Q: The target is a thioesterase domain-containing protein from Alphaproteobacteria: MSEPLPSSDLNLDREQRFSSAFQQLMGYRLVEWAPDYAVVAYDVMPDHLNRTNRLHGGVIASLLDTAAGYAGCFCATPGETRTTVTLSLTVNFLASASSGSLRISARRTGGGKTIFFSEATALDAENRTVATAVGTFRYVSATPVGSPQSQ

The starting minibinder is: SLNARGAEIEIVRTGLDGLLLSYNVIVPGLGMTLPLFAAPDDDVDEADVSDDPDNTEGRRFYMSFQVEGRNHPITAKSFDDVKRKLREVLAQYQ

Predicted structure:
């Protein structure tokens, strides 16, 4: 079954098999994952709309945070993962969204072994920028893929 | 514009979690407050880093922020280095 694919394809497949309770609640999917880079896809859910039928800003912020964290978590070594916690996230809300899909792309932009920076951008289906973020994250203990998480 | 005149910068500790120290970097003349973090430097053994929050030896400082839609990640070796690098970034927007 396995073939010599780029390690990003294997890591993406492994991550897609495991879904956190938060991911199930939010309904996002990791669709691209490579060194220093991640893309999360999200279809607007009616349960996530505010009282004026616009996607809640907190949902958009959560998607940006998720993508930005993933951008620092790619491990080339099969079976290894990194887990992070968010230290700071600054979000600019530039346009509203009410339906359709969002694609949230993120890049790790710097840092070291303990702390890293990421930036993220949420685009709608017409490639309009809905929001942007910059964030600072801390790595926590590495956990092999498929192992119970300490938390 | 006040950002070119060596704007006053104040750094205030806001928290700690083990060896991680957290601060606000305050630039009152520009209405800016930016989060700053200090953690053991990559090339330093954590056992050699003091848990005294007033002793920052062996730590690297991390700050990332936006000015006019551009991202500015900063790493630094000391509070003075943080201030100097922040002023260098702000000078780009005079």
């Amino acid at each position: 079954m396995s073939e010599p694919l780029p390690s990003s394809d294997l890591n993406l497949d492994r991550e897609q098999r495991f879904s956190s309770a938060f991911q199930q609640l939010m309904g996002y999917r990791l669709v691209e994952w490579a060194p220093d880079y991640a893309v999360v896809a999200y279809d607007v859910m009616p349960d996530h709309l505010n009282r004026t039928n616009r996607l809640h800003g907190g949902v958009i912020a959560s998607l940006l945070d998720t993508a930005a964290g993933y951008a620092g978590c790619f491990c080339a070594t099969p079976g290894e993962t990194r887990t992070t916690v968010t230290l700071s996230l600054t979000v600019n809300f530039l346009a509203s969204a009410s339906s359709g899909s969002l694609r949230i792309s993120a890049r790790r932009t710097g840092g070291g072994k303990t702390i890293f920076f990421s930036e993220a951008t949420a685009l709608d289906a017409e490639n309009r920028t809905v929001a942007t973020a910059v964030g600072t994250f801390r790595y926590v203990s590495a956990t092999p893929v498929g192992s119970p998480q300490s938390q | 514009s006040l950002n070119a005149r060596g704007a006053e910068i104040e750094i205030v500790r806001t928290g700690l979690d083990g060896l991680l120290l957290s601060y606000n970097v305050i630039v009152p003349g520009l209405g800016m407050t930016l989060p700053l973090f200090a953690a053991p430097d990559d090339d330093v053994d954590e056992a050699d880093v003091s848990d005294d929050p007033d002793n920052t030896e062996g730590r690297r400082f991390y700050m990332s922020f936006q000015v006019e839609g551009r991202n500015h990640p900063i790493t630094a070796k000391s509070f003075d280095d943080v201030k100097r690098k922040l002023r260098e970034v702000l000078a780009q927007y005079q």

Every structure and every effect on binding discussed here is computed rather than measured.

Binder Ser64 and Pro73, on neighboring strands, both rest against target Phe117. Is Ser64Asn+Pro73Ala deleterious to binding?

A: No, it is predicted to be highly advantageous, and it becomes the reference. Both new residues still touch Phe117, and Asn64 adds hydrogen bonds to the backbone of target Ser118 and Gly135. Those bonds may help, as may removing a proline from a strand, but the two effects can't be separated.

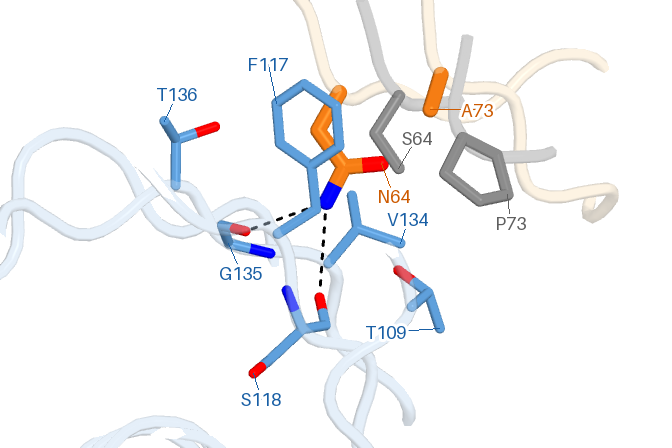
Ser64Asn+Pro73Ala near target Phe117, Ser118 and Gly135, with old side chains gray, new ones orange and target residues blue. Here and below, any dashes link polar atoms that lie close in one sampled model; a bond that most other predictions lack is treated as absent in the text.

Q: Binder Pro35, on a strand, touches target Ser88. The binder's loop residue Asp42 lies against target Gly112 and Lys113, hydrogen-bonding to the latter's backbone. Is Pro35Ala+Asp42Glu worse at binding than the reference?

A: Yes, it is predicted to be worse. Glu42 keeps the loop contacts, but Ala35 hardly reaches Ser88, and binder Ala39 leaves target Ile115. Thinner packing may be the cost.

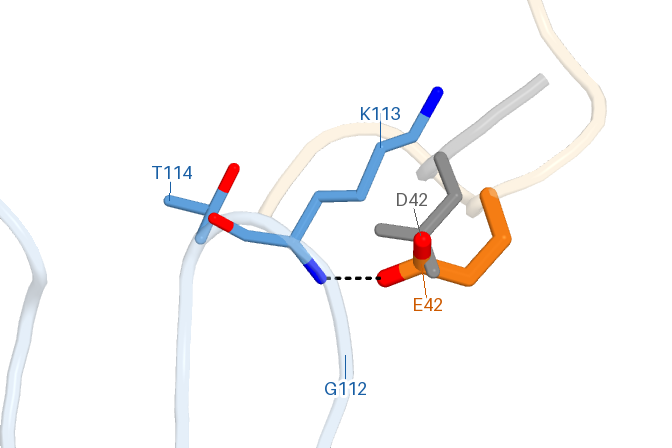
Asp42Glu beside target Gly112, Lys113 and Thr114.

Q: Binder Pro35 contacts target Ser88, and Thr75, on the binder's fifth strand, contacts target Phe117. True or false: Pro35Leu+Thr75Leu binds less tightly than the reference.

A: True, with far weaker predicted binding. Leu75 still meets Phe117, but Leu35 only grazes target Leu87 and Ser88, and binder Asn64 loses its bond to target Ser118. Proline's compact ring may fit here better than a longer side chain.

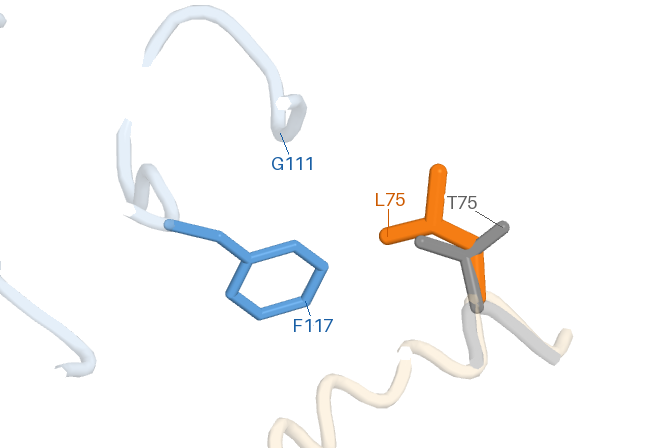
Thr75Leu with target Gly111 and Phe117.

Q: On the binder's strands, Ala39 touches target Ile115, while Tyr62 spans target Gly111, Ile115 and Phe117. Would Ala39Arg+Tyr62Asn be worth keeping?

A: No, predicted binding declines sharply. This candidate can't be placed reliably on the target, so its contacts are unknown. Losing an aromatic ring and adding a charge beside a hydrophobic patch are both plausible causes.

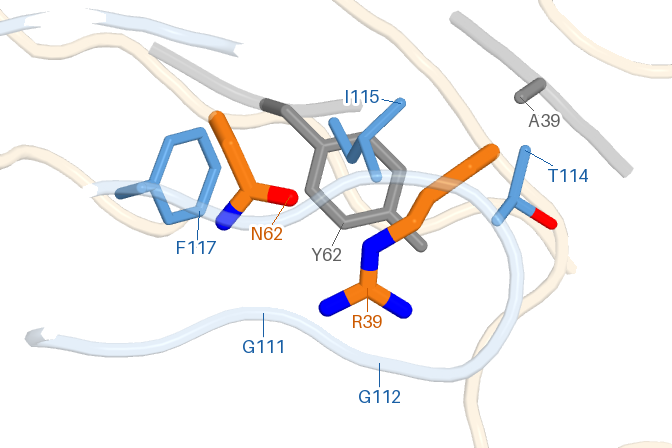
Ala39Arg+Tyr62Asn near target Gly111, Ile115 and Phe117.

Q: Binder Pro35 sits against target Ser88, and binder Ala73 against target Phe117. Good or bad for binding: Pro35Ala+Ala73Thr?

A: Bad, according to the prediction. Thr73 stays on Phe117, while Ala35 again makes little contact with Ser88. That fits a preference for proline at 35, though threonine may share the blame.

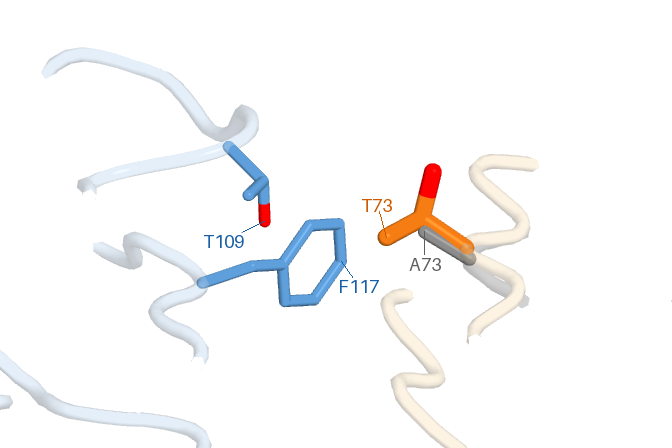
Ala73Thr beside target Thr109 and Phe117.

Q: Binder Tyr62 covers target Gly111, Ile115 and Phe117. Asn71, on the binder's fifth strand, touches target Val134 and hydrogen-bonds to target Glu119. Is Tyr62Thr+Asn71Arg deleterious?

A: Yes, it is predicted to be severely so. Arg71 forms a salt bridge with Glu119 and hydrogen bonds to target Thr121 and the Ala120 backbone. However, Thr62 retains only Phe117, and binder Ala73 loses that ring. The new polar contacts probably can't make up for the lost packing.

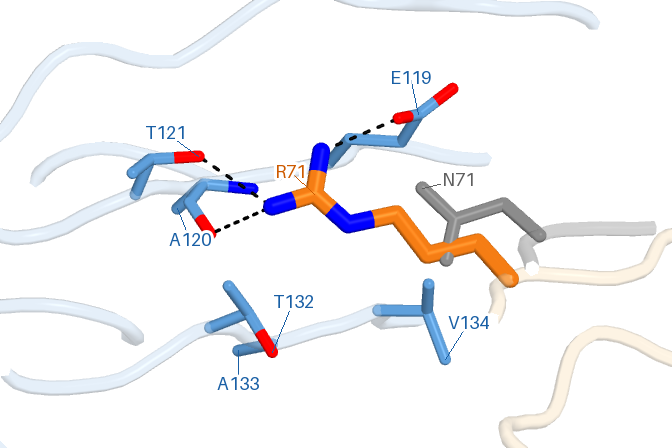
Asn71Arg with target Glu119, Ala120, Thr121 and Val134.

Q: On the binder's first two strands, Asp17 forms a salt bridge with target Arg138, and Leu20 touches target Leu87 and Arg138. Is Asp17Arg+Leu20Ile worse than the reference?

A: Yes, its modelled binding is worse. Arg17 finds no stable partner, and Ile20 keeps Arg138 but loses Leu87. Putting a positive charge near the target's arginine is a likely liability, alongside the reduced packing.

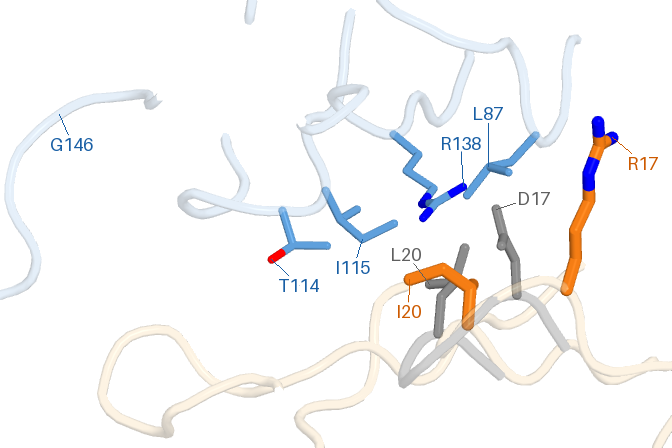
Asp17Arg+Leu20Ile near target Leu87 and Arg138.

Q: Binder Asn64 and Thr75 both touch target Phe117, and Asn64 bonds to the backbone of target Ser118 and Gly135. True or false: Asn64Ser+Thr75Ile binds less tightly.

A: False; it is predicted to bind more tightly and becomes the reference, with Ala73 carried along. The restored Ser64 touches target Phe117 and Val134 and hydrogen-bonds to target Thr136. Ile75 stays on Phe117, where a nonpolar, strand-favoring side chain may suit the ring better than threonine. The gain comes despite binder Gln66 and Asn71 losing their respective bonds to target Asn92 and Glu119.

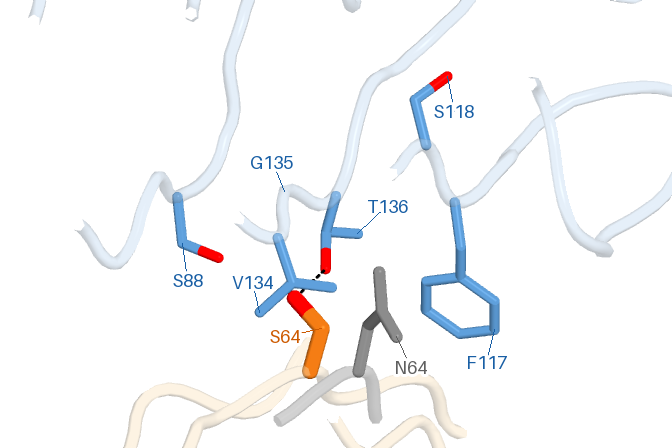
Asn64Ser with target Phe117, Val134 and Thr136.

Q: On the binder's strands, Phe37 lies across target Leu87, Ser88 and Thr136, while Met63 only brushes target Phe117 and Thr136. Would Phe37Pro+Met63Ser be worth adopting?

A: No, computed binding falls steeply. Pro37 touches target Leu87 and Ile115 but gives up Ser88 and Thr136, and Ser63 remains marginal. The salt bridge from binder Asp17 to target Arg138 also disappears. Proline covers less surface than phenylalanine and may distort the strand.

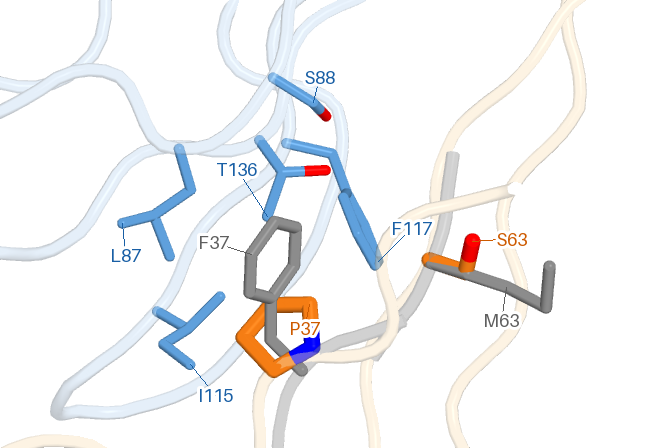
Phe37Pro+Met63Ser near target Leu87, Ser88, Ile115 and Thr136.

Q: Binder Asp42 holds the target's Gly112 and Lys113 loop, and binder Asn71 rests on target Glu119 and Val134. Good or bad: Asp42Arg+Asn71Val?

A: Very bad, as modelled. Val71 keeps both neighbors, but Arg42 scarcely meets Lys113 and loses the backbone bond. Binder Ser64 also loses its bond to target Thr136. Arginine may be unwelcome beside a positively charged lysine.

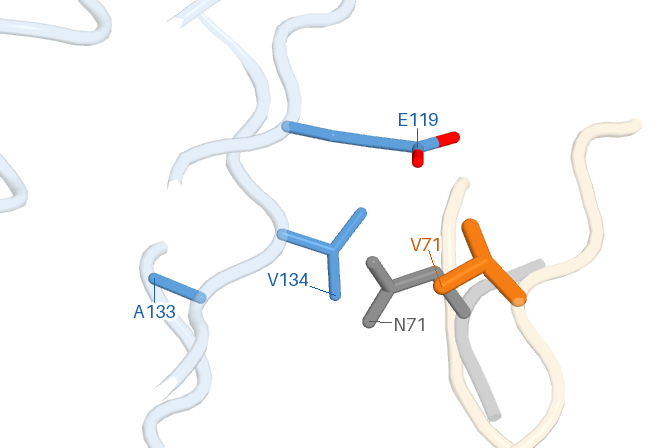
Asn71Val beside target Glu119, Ala133 and Val134.

Q: With binder Pro35 on target Ser88, and binder Asp42 on target Gly112 and Lys113, is Pro35Leu+Asp42Ser deleterious?

A: Yes, it is expected to weaken binding. Ser42 preserves the bond to Lys113's backbone but loses Gly112. Leu35 only skims Ser88, which binder Phe37 also stops packing against. Looser contact at both sites may explain the decline, as may the missing negative charge.

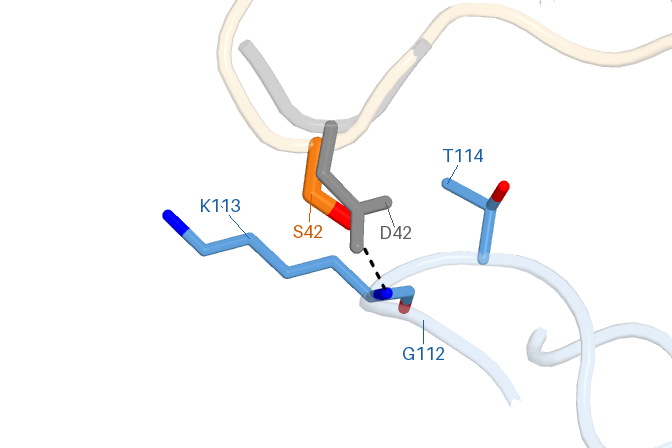
Asp42Ser with target Gly112 and Lys113.

Q: Binder Ser64 touches target Phe117 and Val134 and bonds to Thr136. Along the same binder strand, Gln66 touches target Thr90 and bonds to Thr132. Is Ser64Met+Gln66Thr worse than the reference?

A: Yes, the prediction is worse. Met64 spreads over target Phe117, Ser118, Glu119 and Val134, while Thr66 makes only faint contact with target Asn92 and Val134. The extra bulk apparently doesn't compensate for the lost hydrogen bonds.

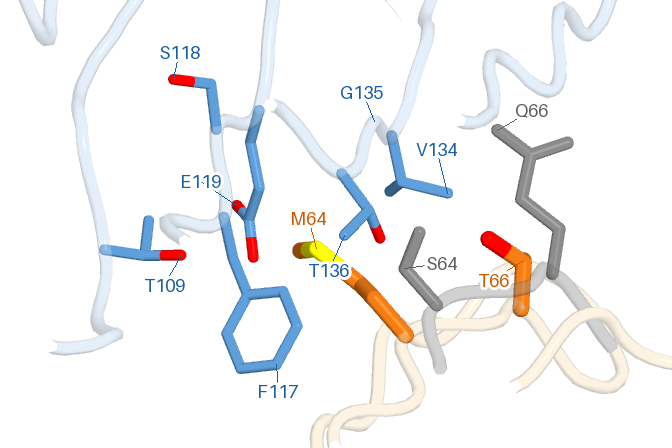
Ser64Met+Gln66Thr near target Phe117, Ser118, Glu119 and Val134.

Q: Binder Gln66 engages target Thr90 and Thr132, while Ile74, on the binder's fifth strand, hardly meets target Phe117. True or false: Gln66Asn+Ile74Met binds less tightly.

A: False; predicted binding is roughly equal, and the reference stands. Asn66 hydrogen-bonds to target Asn92 instead, and Met74 stays peripheral. One polar contact seems able to replace another here.

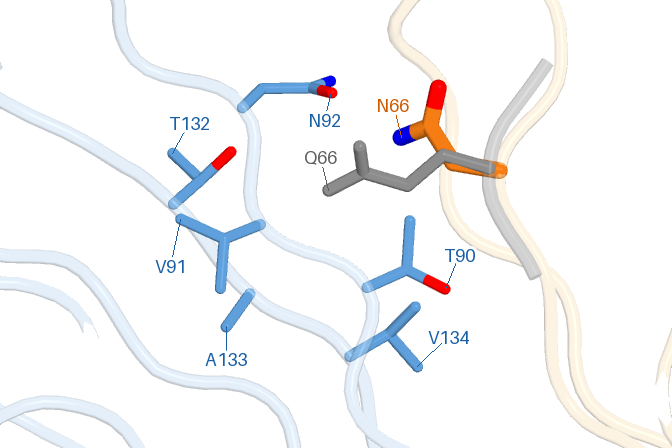
Gln66Asn with target Thr90, Asn92 and Thr132.

Q: Binder Asp42 contacts target Gly112 and Lys113, and binder Ser64 contacts target Phe117, Val134 and Thr136. Would Asp42Glu+Ser64Tyr be worth keeping?

A: No, predicted binding drops a long way. Glu42 preserves the loop contacts, and Tyr64 trades the Thr136 bond for bonds to target Thr109 and Glu119. Binder Gln66 shifts from target Thr90 and Thr132 to Asn92. The large ring may disturb the fit, but the contacts alone don't explain so big a loss.

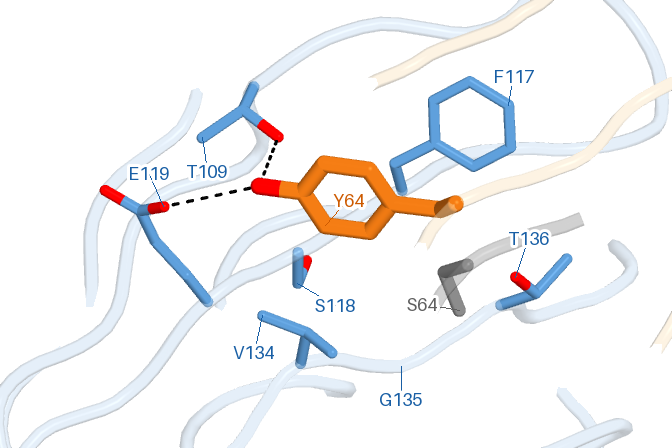
Ser64Tyr near target Thr109, Phe117, Glu119 and Thr136.

Q: Binder Phe37 covers target Leu87, Ser88 and Thr136, and binder Asp42 bonds to the backbone of target Lys113. Good or bad: Phe37Met+Asp42Met?

A: Bad for predicted binding. Met37 keeps only Leu87, and Met42 lies against target Gly112 and Lys113 without the hydrogen bond. Methionine probably replaces neither the broad ring nor the carboxylate well.

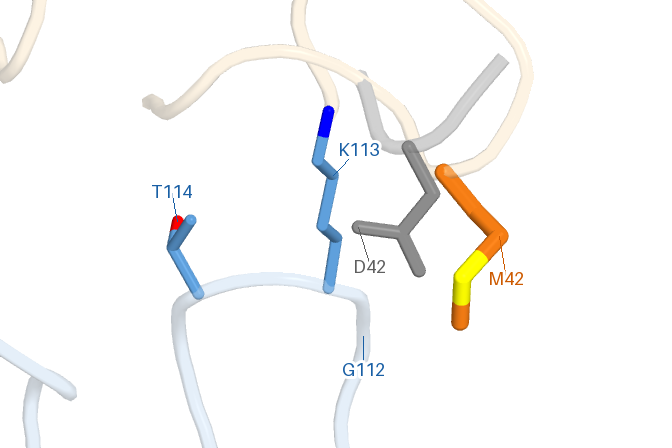
Asp42Met beside target Gly112, Lys113 and Thr114.

Q: Which candidate is best overall?

A: The one carrying Pro73Ala+Thr75Ile, with position 64 back at serine. It is predicted to bind far better than the start, with a confidently modelled interface. Its sequence is: SLNARGAEIEIVRTGLDGLLLSYNVIVPGLGMTLPLFAAPDDDVDEADVSDDPDNTEGRRFYMSFQVEGRNHAIIAKSFDDVKRKLREVLAQYQ

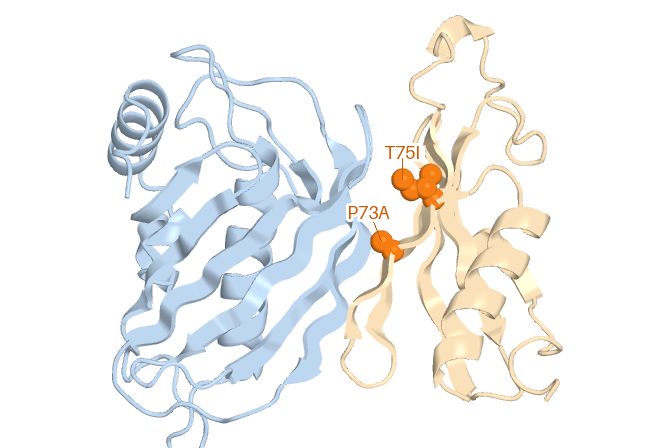
The whole final complex, with the target pale blue, the binder pale orange and the side chains changed by Pro73Ala+Thr75Ile as orange spheres.

Q: What does this target want from a binder?

A: The predictions favor hydrophobic cover for the target's strands. Binder Tyr62, Ala73 and Ile75 gather around target Phe117, with Tyr62 and the small binder Ala39 on target Ile115. Binder Leu20 and the aromatic Phe37 cover target Leu87, and the compact binder Pro35 meets target Ser88.

Among polar contacts, they favor acidic binder residues at 17, facing target Arg138, and at 42, where aspartate bonds to the backbone of target Lys113. Binder position 64 does best small and polar, and 66 appears to accept either glutamine or asparagine.

They disfavor candidates with arginine at 17 or 42, bulk at 64, a replacement for Pro35, or no aromatic ring at 37 or 62. Because the mutations come in pairs, each of these single-position preferences remains an inference.